Designing a minibinder against MraZ

The target is the transcriptional regulator MraZ from Entomoplasmatales.

Target sequence: MLFFGTYDHNLDDKQRLTIPSKMRNKILNSTVYVSKGFEGSLEMRTEEEFEKWSSQILNLSSFNKETRMITREIIANTHEVEIDKIGRIKIPNNLLKLANIEKSVYILGMGDRVEIWDQKSYDNYQNDNSDRMEEIAETIYQGLNK

Starting binder sequence: MSFNERIKKILEKAKEELRERLKENGEFNFKAFMQLLRLAVRFGDKKLVDELEDLYELAEEIKKKNQ

The predicted pose of the binder on its target:
């Protein structure tokens, strides 16, 4: 199962985020894994997807010290988070600080994960990366014709 | 044609290529699909993201049929 969709949401007064119902319906357990991504977002994964992702990173850590340092940092900042009875997660304050999340977020289905971005941070990220979108799109299209 | 129109056109072409190969040969390039999905999200085209979800559901139905 893959996560799709783009949503605008706000954190509530207790730093809780409502998971969109279409995404919540694809999560079989009451637990998700939330980590800091590399690009400025938080990333939410199911237990199954987290195990796949963490195994890939652990395999990379066997190659050099820099990879082991990155793996250690990612694992140290990953939190197992319970989904409450009405479909909300409480995001740990340290993760909110790491991702500069104030209140207004985008929730983005990225297939194997959900990205949670501070809205202002994401708008800046898109502005900084817009020039490469056409090149990437063309590369994807040309790859399909082979 | 504007910058946004060029990107939108390329993304639509890629989606249609995935659809054509799926319908003609039963082939679904999952790696390319995931790259396209992520770029569609970054581009902010919600309609395209919805259409990609429909395409994925079609691909899953065809996969079940062939099992």
């Amino acid at each position: 199962m893959l996560f799709f969709g783009t949503y605008d949401h706000n954190l509530d007064d207790k730093q809780r985020l409502t998971i969109p119902s279409k995404m919540r319906n694809k999560i079989l357990n009451s637990t998700v894994y939330v980590s800091k991504g590399f690009e400025g977002s938080l990333e939410m994964r199911t237990e199954e997807e987290f195990e796949k992702w963490s195994s890939q990173i652990l395999n990379l850590s066997s190659f050099n010290k820099e990879t082991r340092m990155i793996t250690r940092e990612i694992i140290a900042n990953t939190h197992e988070v319970e989904i409450d009875k009405i479909g909300r997660i409480k995001i740990p304050n340290n993760l909110l600080k790491l991702a500069n999340i104030e209140k207004s977020v985008y929730i983005l289905g990225m297939g194997d994960r959900v990205e949670i971005w501070d809205q202002k941070s994401y708008d800046n990220y898109q502005n900084d990366n817009s020039d490469r979108m056409e090149e990437i799109a063309e590369t994807i299209y040309q790859g399909l014709n082979k | 044609m504007s910058f946004n129109e060029r990107i939108k056109k390329i993304l639509e072409k890629a989606k249609e290529e995935l659809r054509e190969r799926l319908k003609e040969n039963g082939e679904f390039n999952f790696k390319a699909f995931m790259q396209l999905l992520r770029l569609a999200v970054r581009f902010g085209d919600k309609k395209l993201v919805d259409e990609l979800e429909d395409l994925y559901e079609l691909a899953e139905e065809i996969k079940k049929k062939n099992q």

All structures and outcomes here are computed predictions of the binding interface, not measurements.

What happens when L37M and V41M go into the binder's second helix? The pair scores far below the reference, the best design so far, which here is the starting binder. L37 rests against target F4, and V41 against target L108 and M110. With both methionines, the binder cannot be placed with confidence. Long, flexible side chains may fit this surface poorly, but either mutation could be responsible.

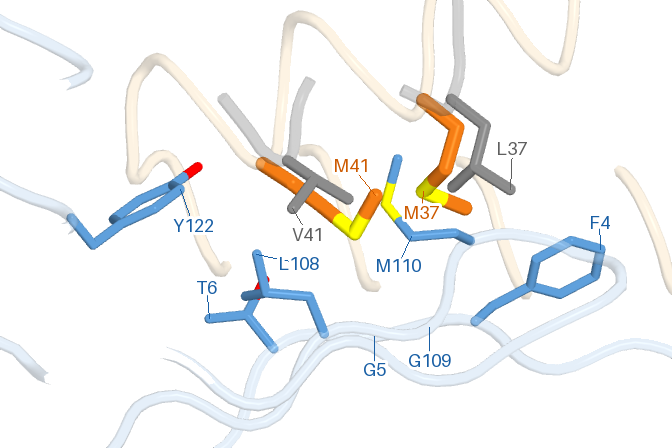
V41M and L37M near target F4, L108 and M110, with old side chains in gray, new ones in orange and target residues in blue. Here and below, any dashes link polar atoms that lie close in one sampled model; the description keeps to bonds found in a majority of the models.

How does the binder respond to N29F, in a loop, with A32Q in the second helix? This trial comes out behind in the prediction. Both positions touch target L144 before and after, so the larger side chains find no new partner. The contacts leave the loss unexplained.

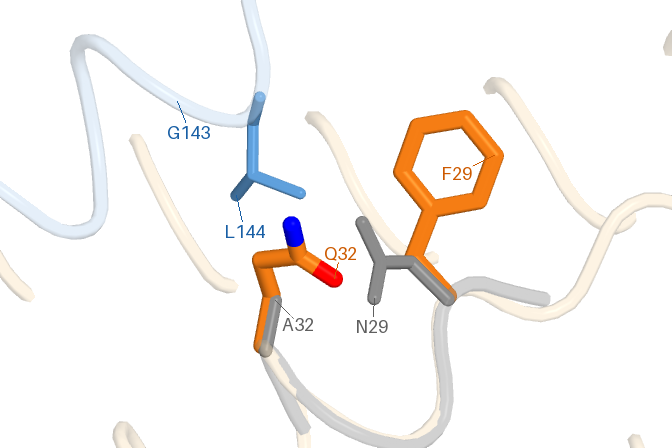
A32Q and N29F beside target G143 and L144.

What about F30I and R42K, both in the second helix? Together they are predicted to diminish binding sharply. F30 lies against target L2, which isoleucine only grazes. R42 forms salt bridges with target E39 and E115 and leans on target Y122 and Y125. Lysine preserves the charge but keeps only the backbone hydrogen bond to target Q126. Either set of lost contacts could matter.

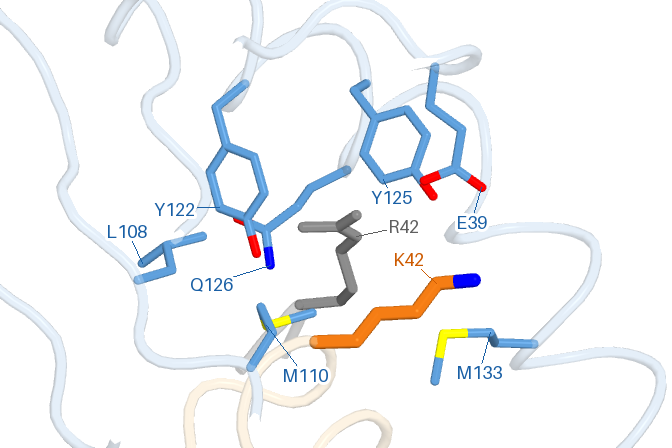
R42K among target E39, Y122, Y125 and Q126.

How do F3Y, near the binder's N-terminus, and L36E, in the second helix, fare? They score below the reference. F3 skims target S130, D131 and E134, while tyrosine has no consistent partner. Position 36 brushes target I140 as either residue. A charge beside that hydrophobic side chain may be unfavorable, though these faint contacts settle little.

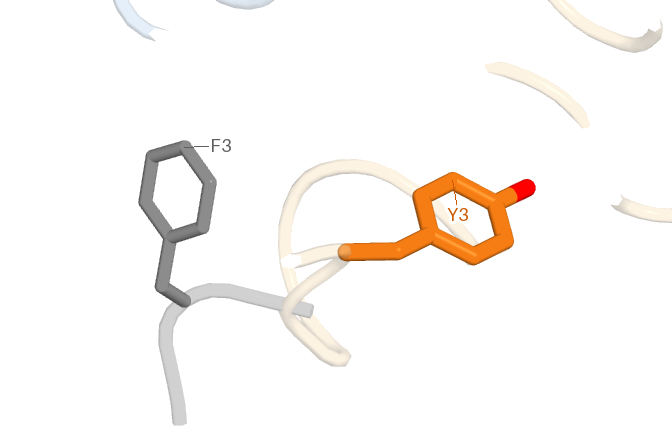
F3Y, with the old binder laid onto the new pose and no target residue close enough to draw.

What follows from L18M in the first helix and F33L in the second? The result is a large predicted loss. L18 sits against target L144 and F33 against target F4, and both contacts become marginal. The residues remain hydrophobic, which suggests that shape matters at one or both sites.

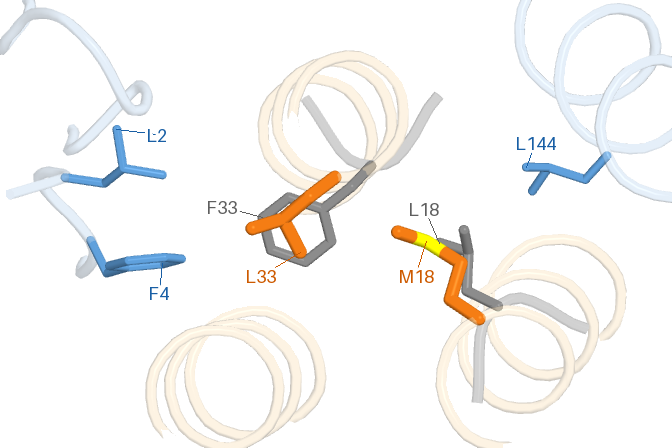
F33L and L18M with target L2, F4 and L144.

What do the lysines of E20K and R38K do? The prediction is essentially unchanged, and the reference stays. Position 20, in the first helix, has no lasting target contact either way. R38 makes a salt bridge with target D112 and a hydrogen bond to the backbone of target M110. Lysine loses both but still lies against M110, so those polar bonds appear dispensable in this design.

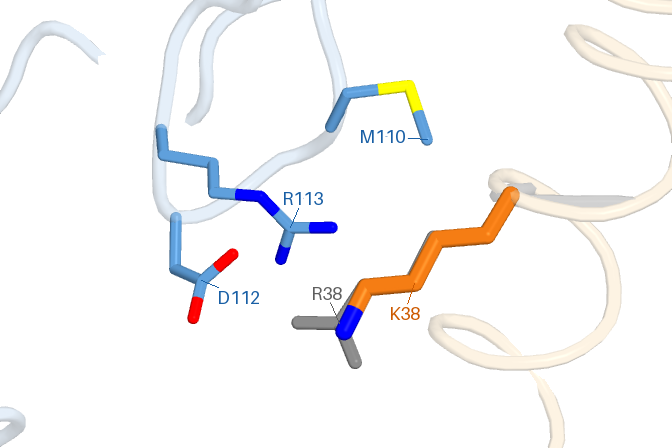
R38K beside target M110, D112 and R113.

What is the effect of Y56F, which removes a hydroxyl from the third helix? It is predicted to diminish binding. Either ring lies against target L2 and F4. Since this mutation comes alone, the hydroxyl seems to contribute something, although the contacts do not reveal what.

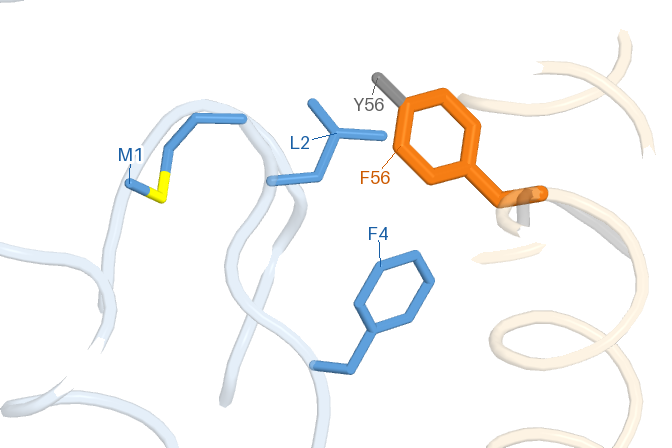
Y56F next to target M1, L2 and F4.

And R42F, which trades a charge for a ring? It is predicted to boost binding, and becomes the reference. The arginine's salt bridges disappear, but so does its closeness to the positive charge of target R113. Phenylalanine keeps the backbone hydrogen bond to target Q126 and settles against target Y125, Q126, N129, S130 and M133. A broad, flat side chain probably covers this helical surface better, which would also fit the contacts that slender lysine lost earlier.

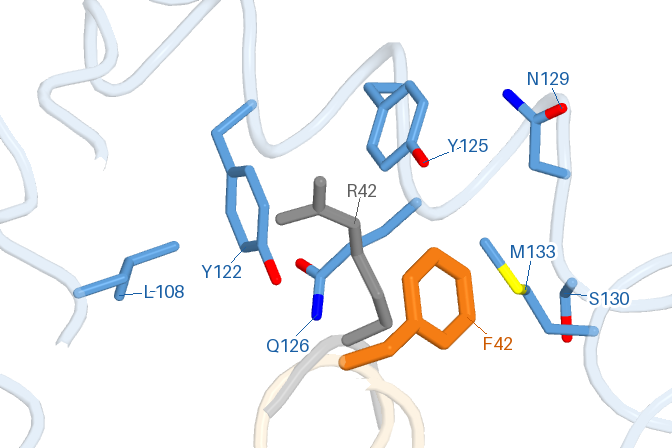
R42F among target Y125, Q126, N129, S130 and M133.

Where does I7R, in the first helix, leave the design? It scores level with the reference and is not kept. Isoleucine touches target E134, and arginine adds a salt bridge to that contact. Exposed charge pairs often yield little because both partners must shed water, which may be the case here.

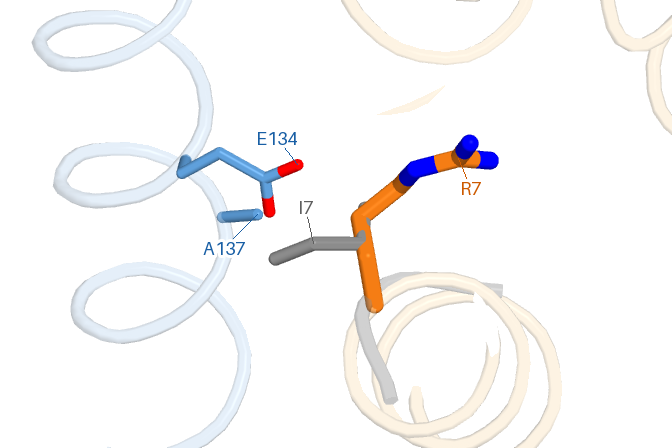
I7R beside target E134 and A137.

How does the design take F3R with V41Y? It comes out far behind in the prediction. In the reference, binder F3 touches target E134 and V41 nestles among target T6, L108 and M110. After the mutations, no reliable complex emerges. Tyrosine may be too large for the valine's site, as methionine may have been, but neither was tested alone.

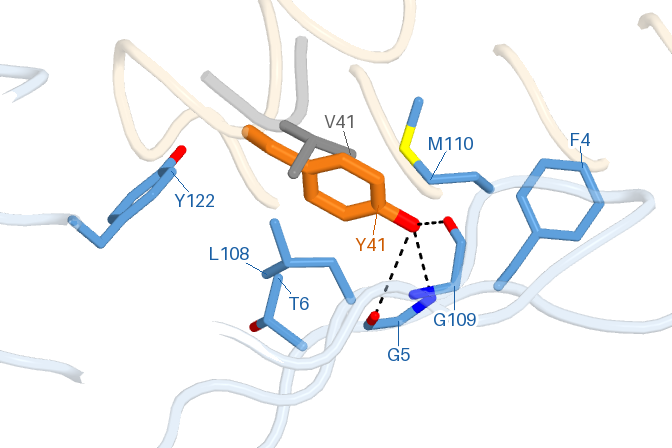
V41Y near target T6, L108 and M110.

What comes of pairing F30L with L37M? The design scores far below the reference. L30 loses the contact that phenylalanine made with target L2, while M37 keeps target F4 but lets go of target M110. Both aliphatic replacements at position 30 have now weakened its contact, hinting that the ring provides needed reach, though the methionine could also be costly.

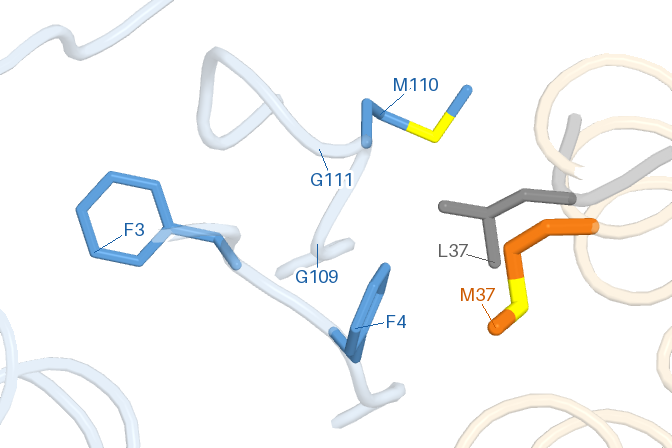
L37M near target F4, G109 and M110.

What does L37H do by itself? It brings a large predicted loss. The leucine lies against target F4 and M110, whereas the histidine design has no dependable placement on the target. This single mutation shows how sensitive the position is. A small, polar ring may be a poor match for those hydrophobic neighbors.

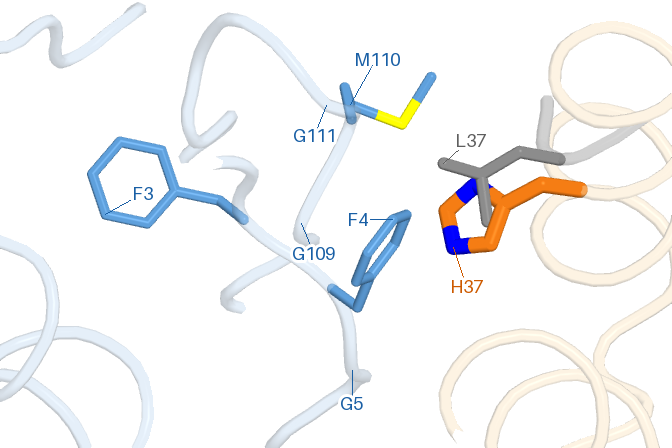
L37H near target F4, G5, G109 and M110.

How do E17D, in the first helix, and F42I work out? They are predicted to diminish binding greatly. E17 only skims target L144 and N145, while F42 has broad contact from target Y125 to M133. The mutated binder cannot be positioned with any certainty. The likelier cause is that short, branched isoleucine cannot cover the ring's surface, though the aspartate may share the blame.

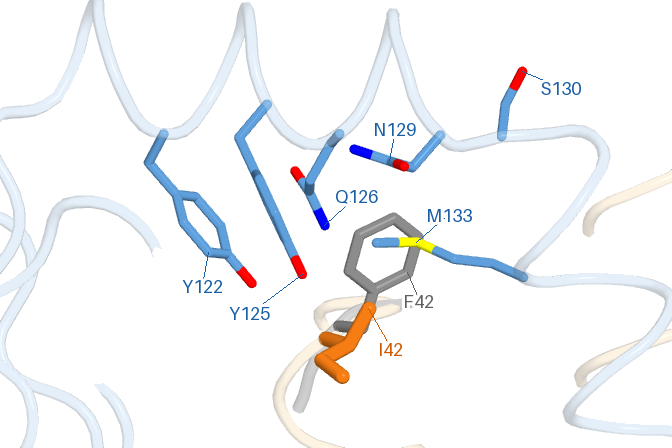
F42I among target Y125, Q126, N129, S130 and M133.

What if F33I is combined with V49E in the third helix? This design falls far behind in the prediction. F33 and V49 both lean on target F4. Isoleucine has no stable target contact, and glutamate merely brushes target G5 and T6. Binder F30 also loses target L2. Thinning the hydrophobic cover around target F4 plausibly explains the result, in line with the earlier trial containing F33L.

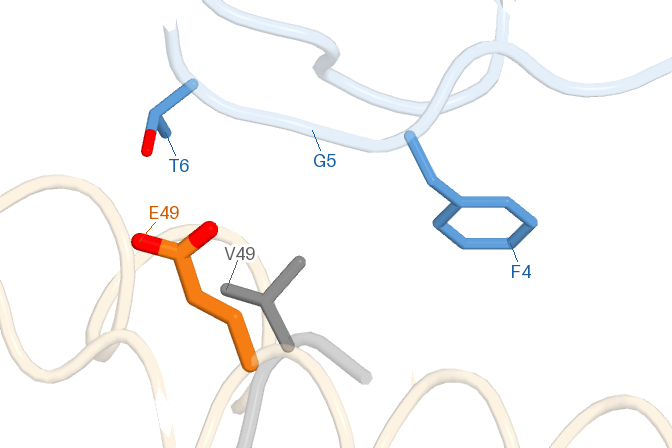
V49E near target F4, G5 and T6.

What do N29D and L37Y bring? The pair gives a predicted gain and becomes the reference. Position 29 has no regular target contact before or after. Y37 keeps the leucine's contact with target F4, exchanges target M110 for G109, and hydrogen bonds to the backbones of target G5 and G109. Binder R38 also regains bonds to target M110 and D112. Tyrosine may combine hydrophobic contact with a polar reach that leucine, methionine and histidine cannot match. It is the likelier contributor, but this trial does not separate it from N29D.

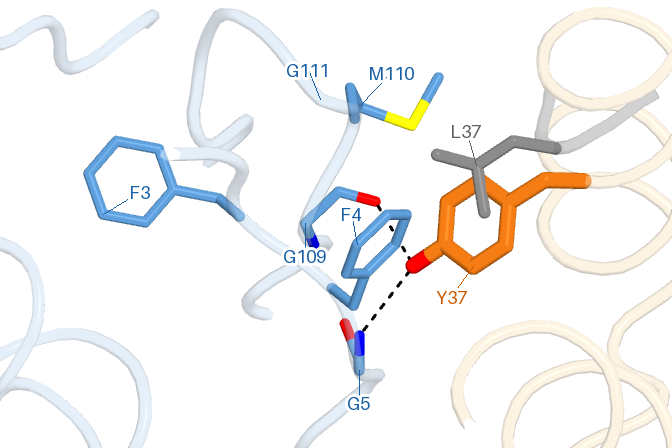
L37Y among target F4, G5, G109 and M110.

How do A32K and K47E compare with that design? The prediction hardly moves, so the reference stands. Alanine and lysine at position 32 both graze target L144, and position 47, in the third helix, stays clear of lasting contact. These charge changes probably lie too far toward the margins to matter.

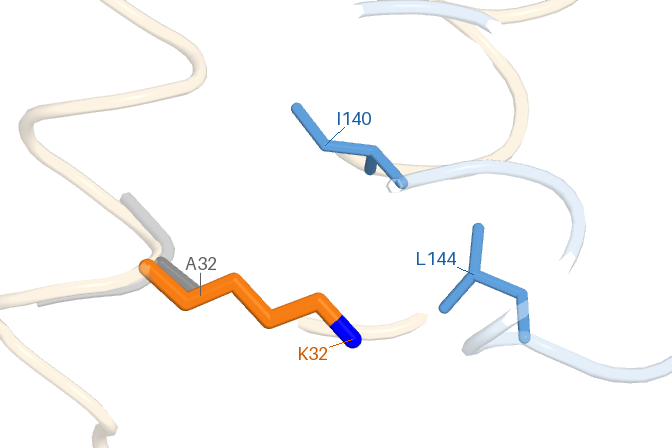
A32K beside target I140 and L144.

The best design overall carries R42F, N29D and L37Y. It scores far above the starting binder, and its interface is predicted with confidence.

Final binder sequence: MSFNERIKKILEKAKEELRERLKENGEFDFKAFMQLYRLAVFFGDKKLVDELEDLYELAEEIKKKNQ

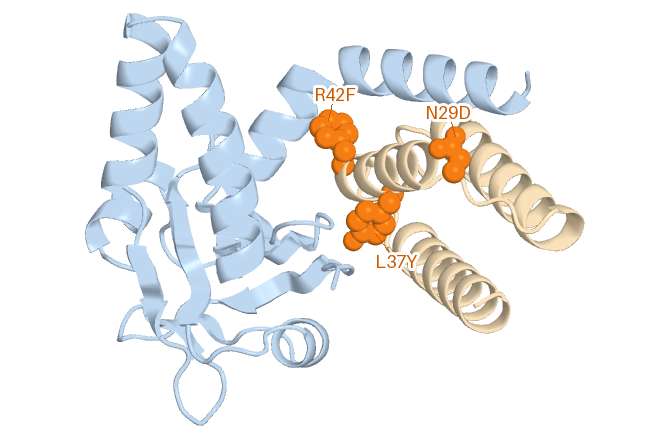
The whole final complex, with the target in pale blue, the binder in pale orange and side chains that differ from the start as orange spheres.

The predictions favor a binder whose second helix carries the interface, with side chains matched closely in shape. Position 42 does best with phenylalanine, spread along the target helix from Y125 to M133. Position 37 does best with tyrosine, which meets target F4 and bonds to the backbone at target G5 and G109. Compact valine appears to suit position 41, beside target T6, L108 and M110. Around target L2 and F4, the favored set is binder F30, F33, V49 and Y56, including the tyrosine's hydroxyl. Binder L39 and F43 against target M133, and L18 against target L144, extend the hydrophobic contact, though none was varied alone.

The predictions argue against histidine at 37 and phenylalanine at 56. Less certainly, because the mutations came in pairs, they disfavor methionine at 37, larger residues at 41, lysine or isoleucine at 42, aliphatic residues at 30 and 33, and negative charge at 36 or 49. Adding a salt bridge at 7 or giving one up at 38 makes little predicted difference, so this target appears to reward well-fitted rings and backbone hydrogen bonds at the core more than extra charge pairs.